# Mutating a minibinder against a Paraburkholderia phasin

The target is a phasin family protein from an unclassified Paraburkholderia.

Target sequence: MSLDTIHESDSATGAAFACAVELIAAFEKTTALNLQALAAWLRGQHTVMDAMLSASSLAEVIELESLHRQATTRKVYAYWRRVEEIAVETCIGLLVPIPEAFGTIPGIVGGGD

Starting minibinder: HEEEEEEEEEEEEEEEEELEEYEEKLEELEDINREFAAKLKAVLREGNARFSALPPGASDEAKEEILEEVAEELEAETKVHERRVSQV

This is the structural model for those sequences.
């Protein structure tokens, strides 16, 4: 118990550091995504506002609103697709460190050594 | 006529200038966050290297000391980061 516990504890610590590095990478990607999405939203709002100020009829305003909603919907879908990609990349990056941190892969008994 | 056109052009220039200022601040925040993530990863990788360099019989006290130093470095970097973000 003691020697195997100590050996697995050292390996688990190394895996924990690797997990932390991967989670920090996920934080960086998510923060960059959110800042980029905010910038895109601000730019889009400015573009629509300018177009509406130049509109000469109610029909133009209604069409601009419809186009704006469509563009916004596409941006929202693109944002969530990127969120999902980051989540998958993070899960893949954790496939090695997590088993090492716990000393086992599910269904396999660690400590046979 | 022309006064109205010049006034509208000035307003559009001010609005674009404000938008550009916001975009610059968002880019600065992105750079600040990227640098923060890089520093945290470096602290963790160095901590792991120190842990891996310990002999097999190293005491729990030696291990705890490394973890305490890593935690202090992470906290210090977090405080620097908070100040940098607040300056934007």
């Amino acid at each position: 118990m003691s020697l195997d516990t100590i050996h697995e504890s050292d390996s688990a610590t190394g895996a924990a550091f690797a997990c932390a590095v991967e989670l920090i990478a996920a934080f960086e990607k998510t923060t960059a995504l959110n800042l980029q999405a905010l910038a895109a939203w601000l730019r889009g709002q400015h573009t629509v506002m300018d177009a509406m100020l130049s509109a000469s009829s109610l029909a133009e305003v209604i069409e601009l609103e419809s186009l704006h909603r469509q563009a916004t919907t596409r941006k929202v879908y693109a944002y969530w697709r990127r969120v999902e990609e980051i989540a998958v990349e993070t899960c893949i990056g954790l496939l090695v460190p997590i088993p090492e941190a716990f000393g086992t892969i599910p269904g396999i008994v660690g400590g046979g050594d | 006529h022309e006064e109205e056109e010049e006034e509208e052009e000035e307003e559009e220039e001010e609005e674009e200038e404000e938008l550009e200022e916001y975009e610059e601040k968002l880019e600065e925040l992105e750079d600040i966050n990227r640098e923060f993530a890089a520093k945290l990863k470096a602290v963790l990788r160095e901590g792991n290297a120190r842990f891996s360099a310990l002999p097999p019989g190293a005491s729990d006290e030696a291990k705890e000391e490394i973890l305490e130093e890593v935690a202090e470095e992470l906290e210090a970097e977090t405080k620097v980061h908070e100040r940098r973000v607040s300056q934007v």

Every structure and every effect on binding described here is a computational judgment of a predicted interface, not a measurement.

## Facing target E28 and D10

The first step is A37N, and the binder carrying it is predicted to bind more weakly than the starting design. A37, on the binder's first helix, rests against target E28. With asparagine there, no reliable bound arrangement emerges, perhaps because the site has little room for a larger, polar side chain.

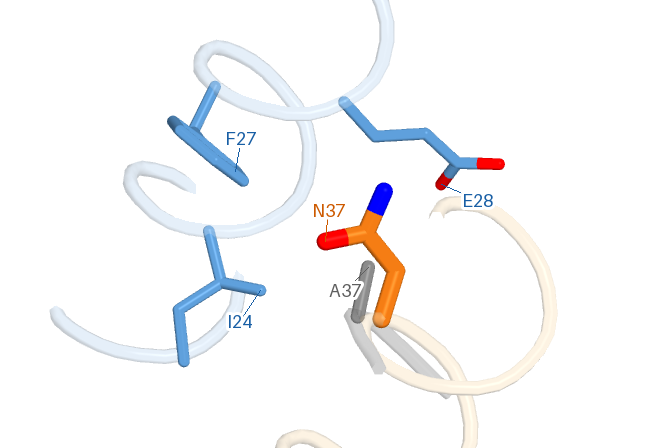
A37N laid onto the earlier design's pose near target I24, F27 and E28, with the old side chain gray, the new one orange and target residues blue. Here and below, any dashes link polar atoms that lie close in one sampled model; the text goes by what most predictions agree on, which may be fewer bonds.

For E15Q with A37L, the computed result is a loss of binding. Glutamine removes a negative charge on helix 1 near target D50, while leucine adds bulk facing target E28. The binder's placement becomes uncertain. Crowding at position 37 would fit both asparagine and leucine, though E15Q may contribute here. The starting design remains the current lead.

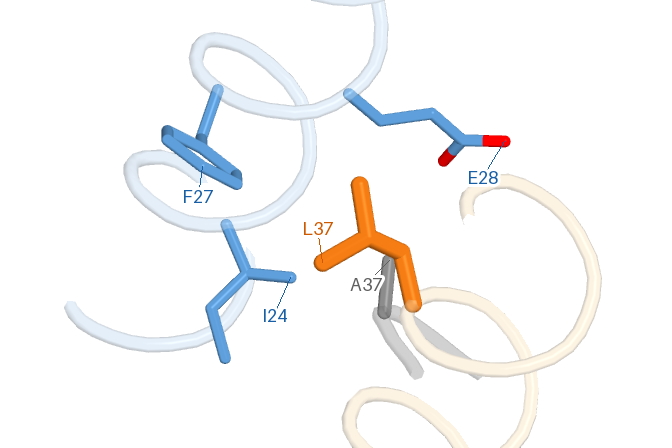
A37L beside target I24, F27 and E28.

With F51Y, predicted affinity improves. Near the end of helix 1, the phenylalanine lies against target T13; tyrosine keeps that contact and also reaches target D10. Its hydroxyl plausibly suits this polar patch. Farther away, binder R34 gains a salt bridge to target E28, so the benefit may not be entirely local. F51Y is carried forward.

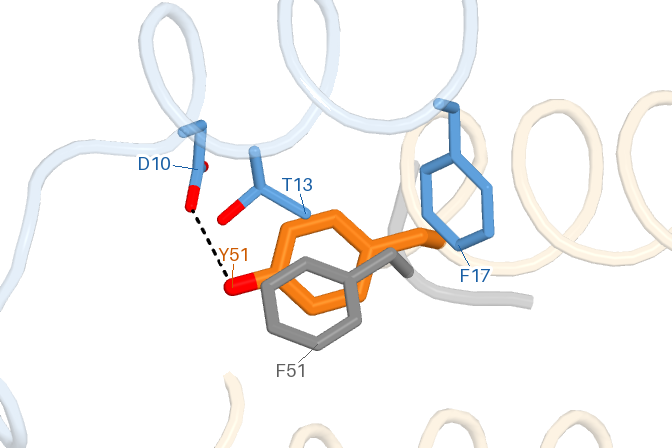
F51Y with target D10, T13 and F17.

## Around target R43

For the variant with L19T and L67R, modelled binding strength shrinks sharply. L19 on helix 1 nestles against target L42, R43 and H46, and L67 on helix 2 meets target F17. A shorter, polar residue at one site and a charge at the other could each spoil hydrophobic packing. No dependable complex is predicted, and neither mutation is kept.

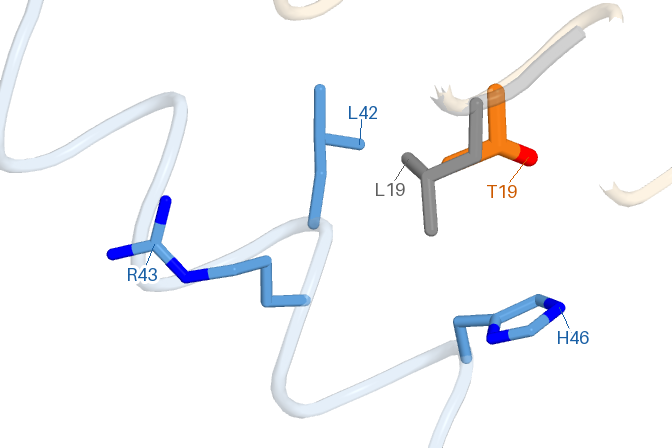
L19T facing target L42, R43 and H46.

Carrying E16K and L19K, the binder is expected to hold the target far more weakly than the current lead does. In the lead, binder E16 forms a salt bridge with target R43, and L19 sits one turn along. The variant has no well-defined pose, but placing lysines beside that arginine probably trades attraction and packing for repulsion.

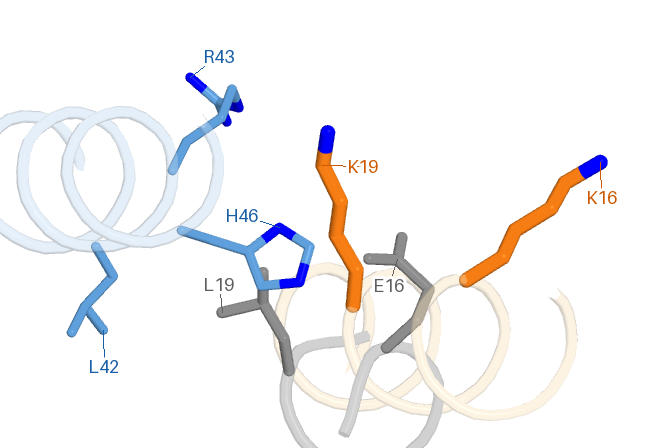
E16K and L19K near target L42, R43 and H46.

The next step is E23Q, and the result is a large loss in predicted binding. Binder E23, on helix 1, also pairs with target R43. Glutamine still hydrogen-bonds to that arginine, and it leans on target A39 and bonds to its backbone. However, the binder's E16 salt bridge disappears, and its E30 shifts from target A32 and Q36 to L35. Since glutamine is about the size of glutamate, the charge seems to be what matters.

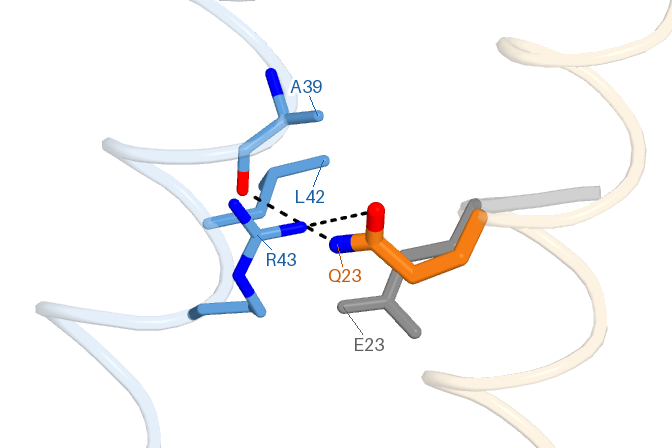
E23Q alongside target A39, L42 and R43.

## Target F17 and its neighbours

With K41F and L44M, computed affinity is badly compromised. On helix 1, K41 lays its aliphatic stem across target V21 and I24 and pairs its charge with E28, while L44 fits against target F17, A20 and V21. Phenylalanine cannot make that salt bridge, and methionine is more flexible than leucine. Either could matter, and the variant cannot be placed with confidence.

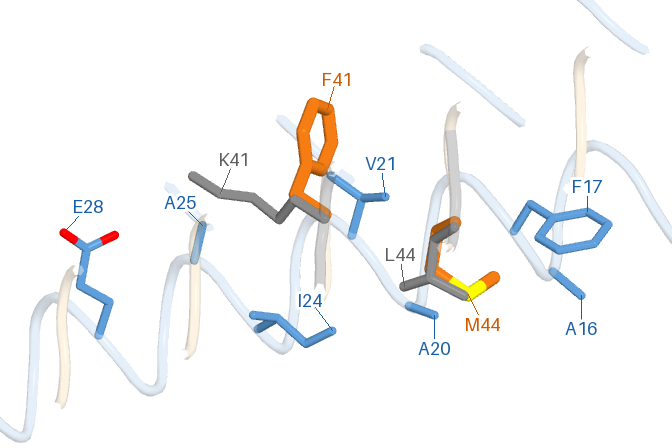
K41F and L44M laid onto the earlier design's pose near target F17, A20, V21, I24 and E28.

For G47A with E75L, predicted binding falls steeply. G47 on helix 1 only grazes target F17, and E75 on helix 2 has no consistent contact with the target. The variant settles into no convincing pose, a result that these sparse contacts do not explain.

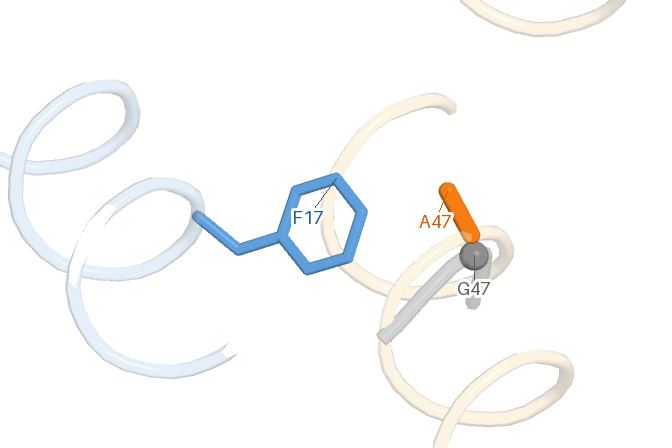
G47A next to target F17.

Carrying L19N and N48T, the binder forms a much weaker modelled interaction than the current lead. Asparagine replaces the nonpolar surface facing target L42, R43 and H46. Farther along helix 1, a branched threonine replaces the asparagine resting on target F17. The pose is again unreliable, as with the earlier L19 mutations, although each came with a second change.

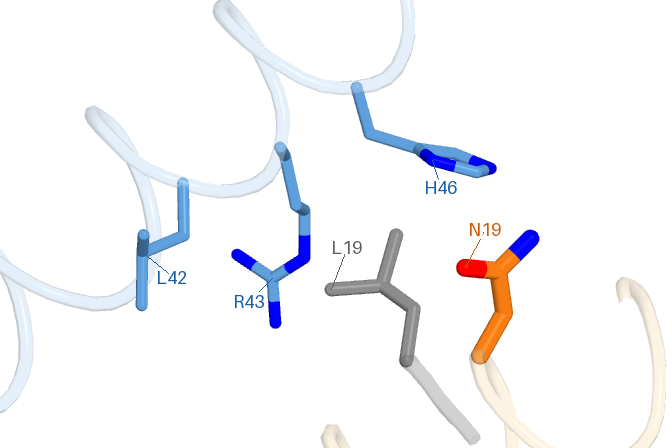
L19N opposite target L42, R43 and H46.

For K63L with L67R, both on helix 2, the prediction is a loss of binding. K63 forms a salt bridge with target D10 and L67 contacts target F17, whereas neither replacement engages the target steadily. Binder Y51 picks up a hydrogen bond to target T13, apparently too little to compensate. The current lead still carries only F51Y.

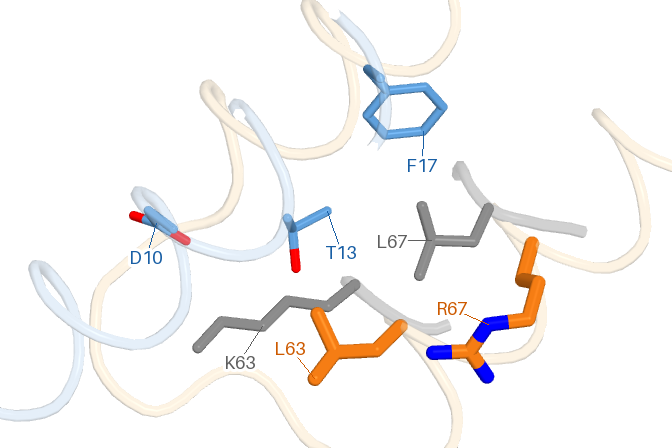
K63L and L67R with target D10, T13 and F17.

## Along the binder's helices

With D31E and Y51F, expected affinity is severely reduced. Binder position 31 makes no steady contact with either acid in place. Restoring phenylalanine keeps the contact with target T13 but gives up D10. Binder R34 also lets go of target E28, and binder R45 of target V21. This agrees with the earlier preference for tyrosine, though D31E may add to the drop.

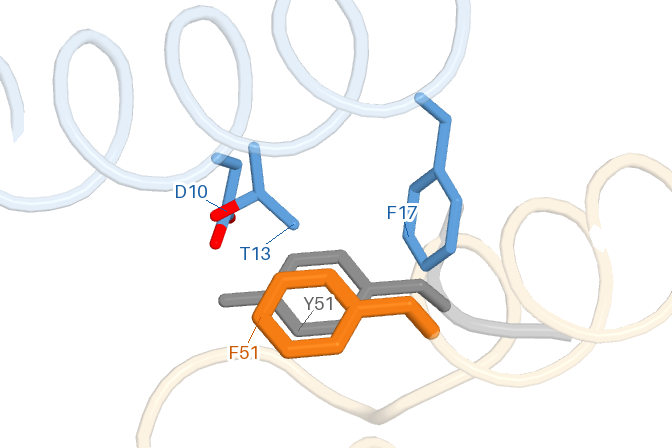
Y51F beside target D10, T13 and F17.

For the variant with E7G and R34K, predicted binding strength grows. Position 7, early in helix 1, has no lasting target contact before or after. At position 34, lysine still lies against target E28 but lacks the arginine's salt bridge. The contacts do not account for the gain, and neither mutation can take the credit alone. Both enter the current lead.

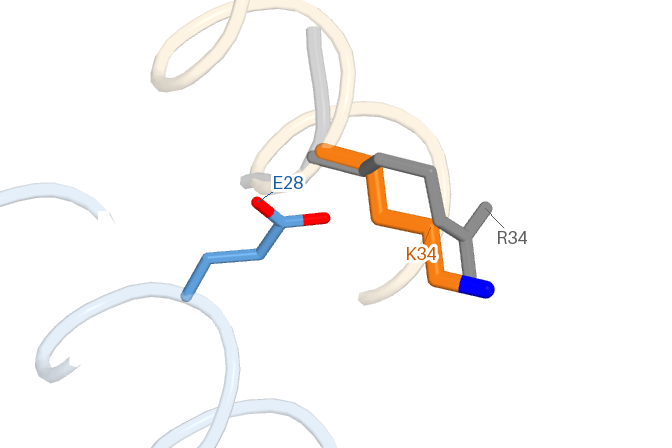
R34K next to target E28.

Carrying N33T and L44A, the binder is predicted to bind far more weakly than the current lead. Binder N33 only brushes target F27, T31 and L35, and threonine sits more firmly on F27 and T31. Alanine, however, scarcely reaches target F17 and V21, where leucine covers both along with A20. Binder E30 also loses its packing against target Q36. An underfilled hydrophobic patch is the likeliest cause, though the mutations are not separated.

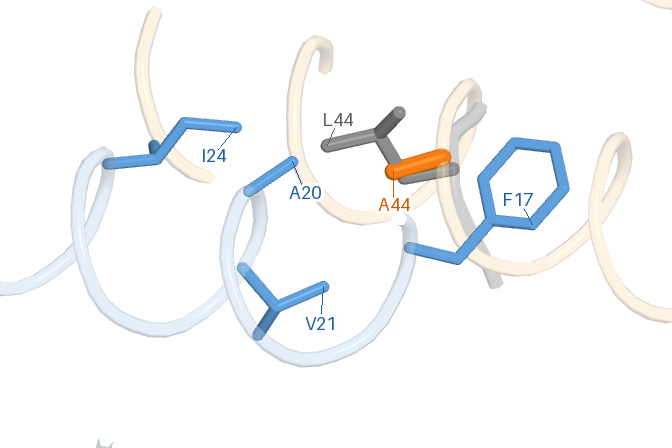
L44A facing target F17, A20, V21 and I24.

The next step pairs Y22V with H81Y, and the result is a gain in computed binding. Neither original residue contacts the target consistently. The valine on helix 1 now skims target L42, and the tyrosine on helix 2 lightly meets target F27. Binder N33 also settles against target F27 and hydrogen-bonds to T31. Either mutation might help seat the binder, and both are carried forward.

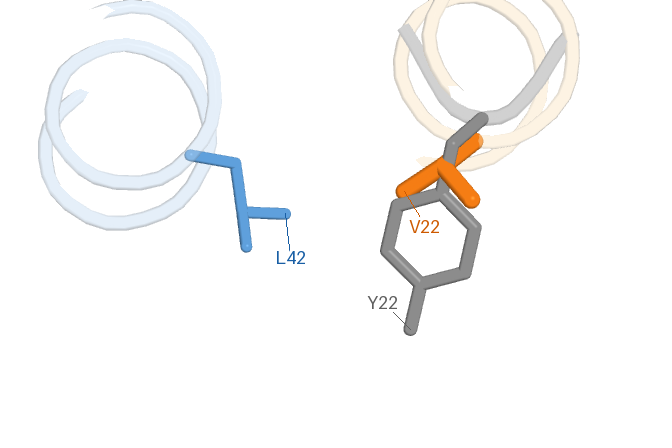
Y22V near target L42.

With L19E and A37E, modelled affinity is heavily compromised. One glutamate replaces the leucine against target L42, R43 and H46, where a nearby positive charge seems insufficient to rescue it. The other brings bulk and like charge toward target E28. No trustworthy pose results, consistent with earlier steps at both positions.

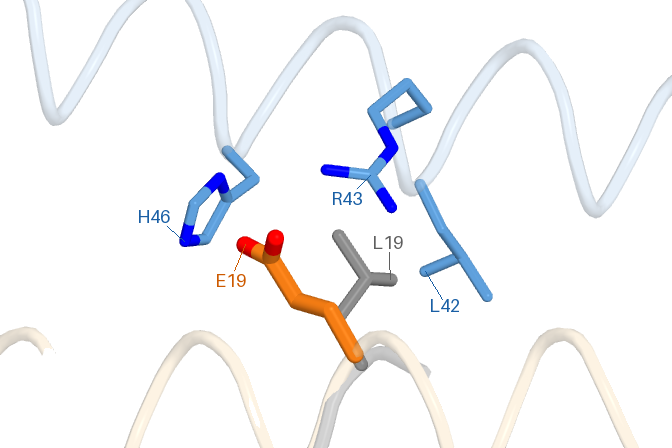
L19E laid onto the earlier design's pose beside target L42, R43 and H46.

For E30D with F36L, predicted binding weakens. In the middle of helix 1, E30 lies across target A32 and Q36 and hydrogen-bonds to Q36; the shorter aspartate contacts target L35 instead. Leucine only grazes target F27, where F36 offers an aromatic partner. Binder N33 loses its hold on F27 and its hydrogen bond to target T31, now simply resting against the threonine. Both replacements may lack the necessary reach.

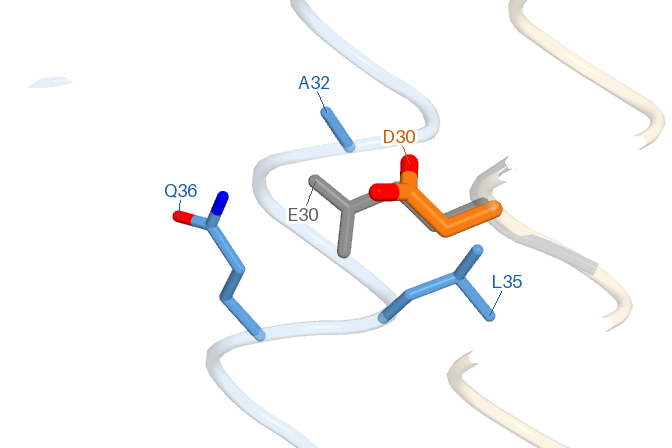
E30D with target A32, L35 and Q36.

## The ends of the interface

Carrying Y51E, the binder has a weaker computed interaction than the current lead. Glutamate still touches target T13, but it puts a negative charge close to target D10, where the tyrosine sits. Repulsion, loss of the ring, or both would explain the decline.

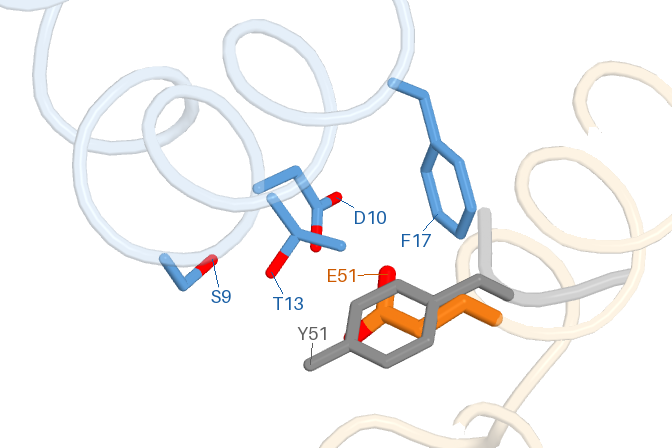
Y51E near target S9, D10, T13 and F17.

For E16F with L40D, the result is a large predicted loss of binding. Phenylalanine cannot replace the salt bridge from binder E16 to target R43. Aspartate puts a charge where L40, on helix 1, meets the nonpolar target I24, and burying a carboxylate is generally costly. The complex is poorly defined, and either mutation could be responsible.

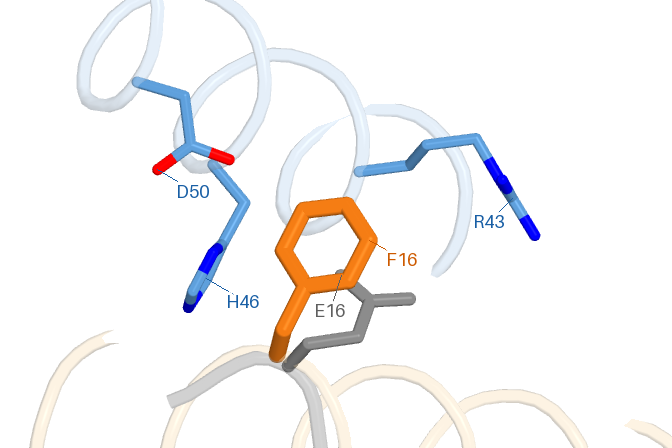
E16F alongside target R43, H46 and D50.

With E23N and L29N, expected affinity is greatly diminished. These helix 1 mutations remove the charge that pairs with target R43 and the leucine that lies against target L35, and the binder finds no reliable position. The earlier E23Q step suggests that losing the charge could be enough, leaving the cost of L29N uncertain.

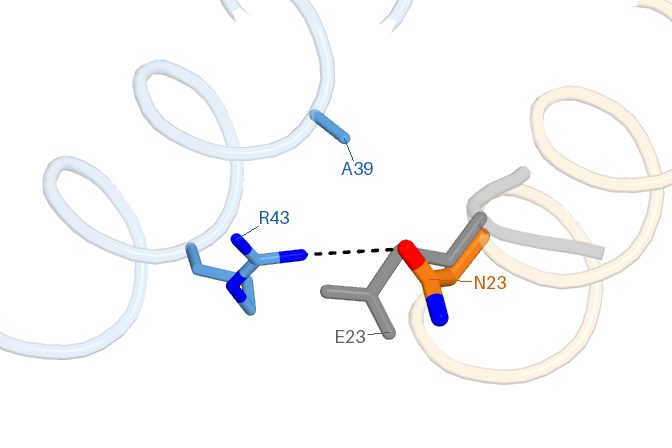
E23N beside target A39 and R43.

## What this target wants from a binder

The best design carries E7G, Y22V, R34K, F51Y and H81Y. Its interface is confidently modelled, and it is predicted to bind far better than the starting design.

Final sequence: HEEEEEGEEEEEEEEEEELEEVEEKLEELEDINKEFAAKLKAVLREGNARYSALPPGASDEAKEEILEEVAEELEAETKVYERRVSQV

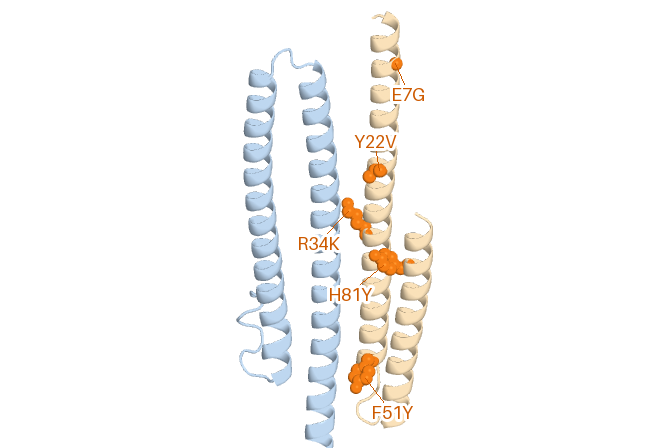
The whole final complex, with the target pale blue, the binder pale orange and side chains that differ from the start as orange spheres.

The predictions favor a long helix that presents a nonpolar stripe to the target. Binder L19 meets target L42, R43 and H46; L26 meets L38 and A39; L29 meets L35; F36 meets F27; L40 meets I24; and L44 meets F17, A20 and V21. Shortening these side chains or making them polar is disfavored where tried, although that evidence comes from paired mutations and L26 is untested.

Around the stripe, the predictions favor complementary polar groups. The clearest cases are glutamate at binder position 23, facing target R43, and tyrosine at 51, facing target D10 and T13. Paired steps also support keeping binder E16 by target R43, E30 by Q36 and K41 by E28, with K63 and L67 reaching from helix 2 to target D10 and F17. Position 37 appears to suit a small residue such as alanine.

The changes to avoid, on these predictions, are neutralizing the acids beside target R43, adding bulk at binder position 37, placing an acid against target D10, and putting charges on the hydrophobic stripe. Mutations at or beyond the edge of the interface can also help, but E7G with R34K, and Y22V with H81Y, are supported only as pairs.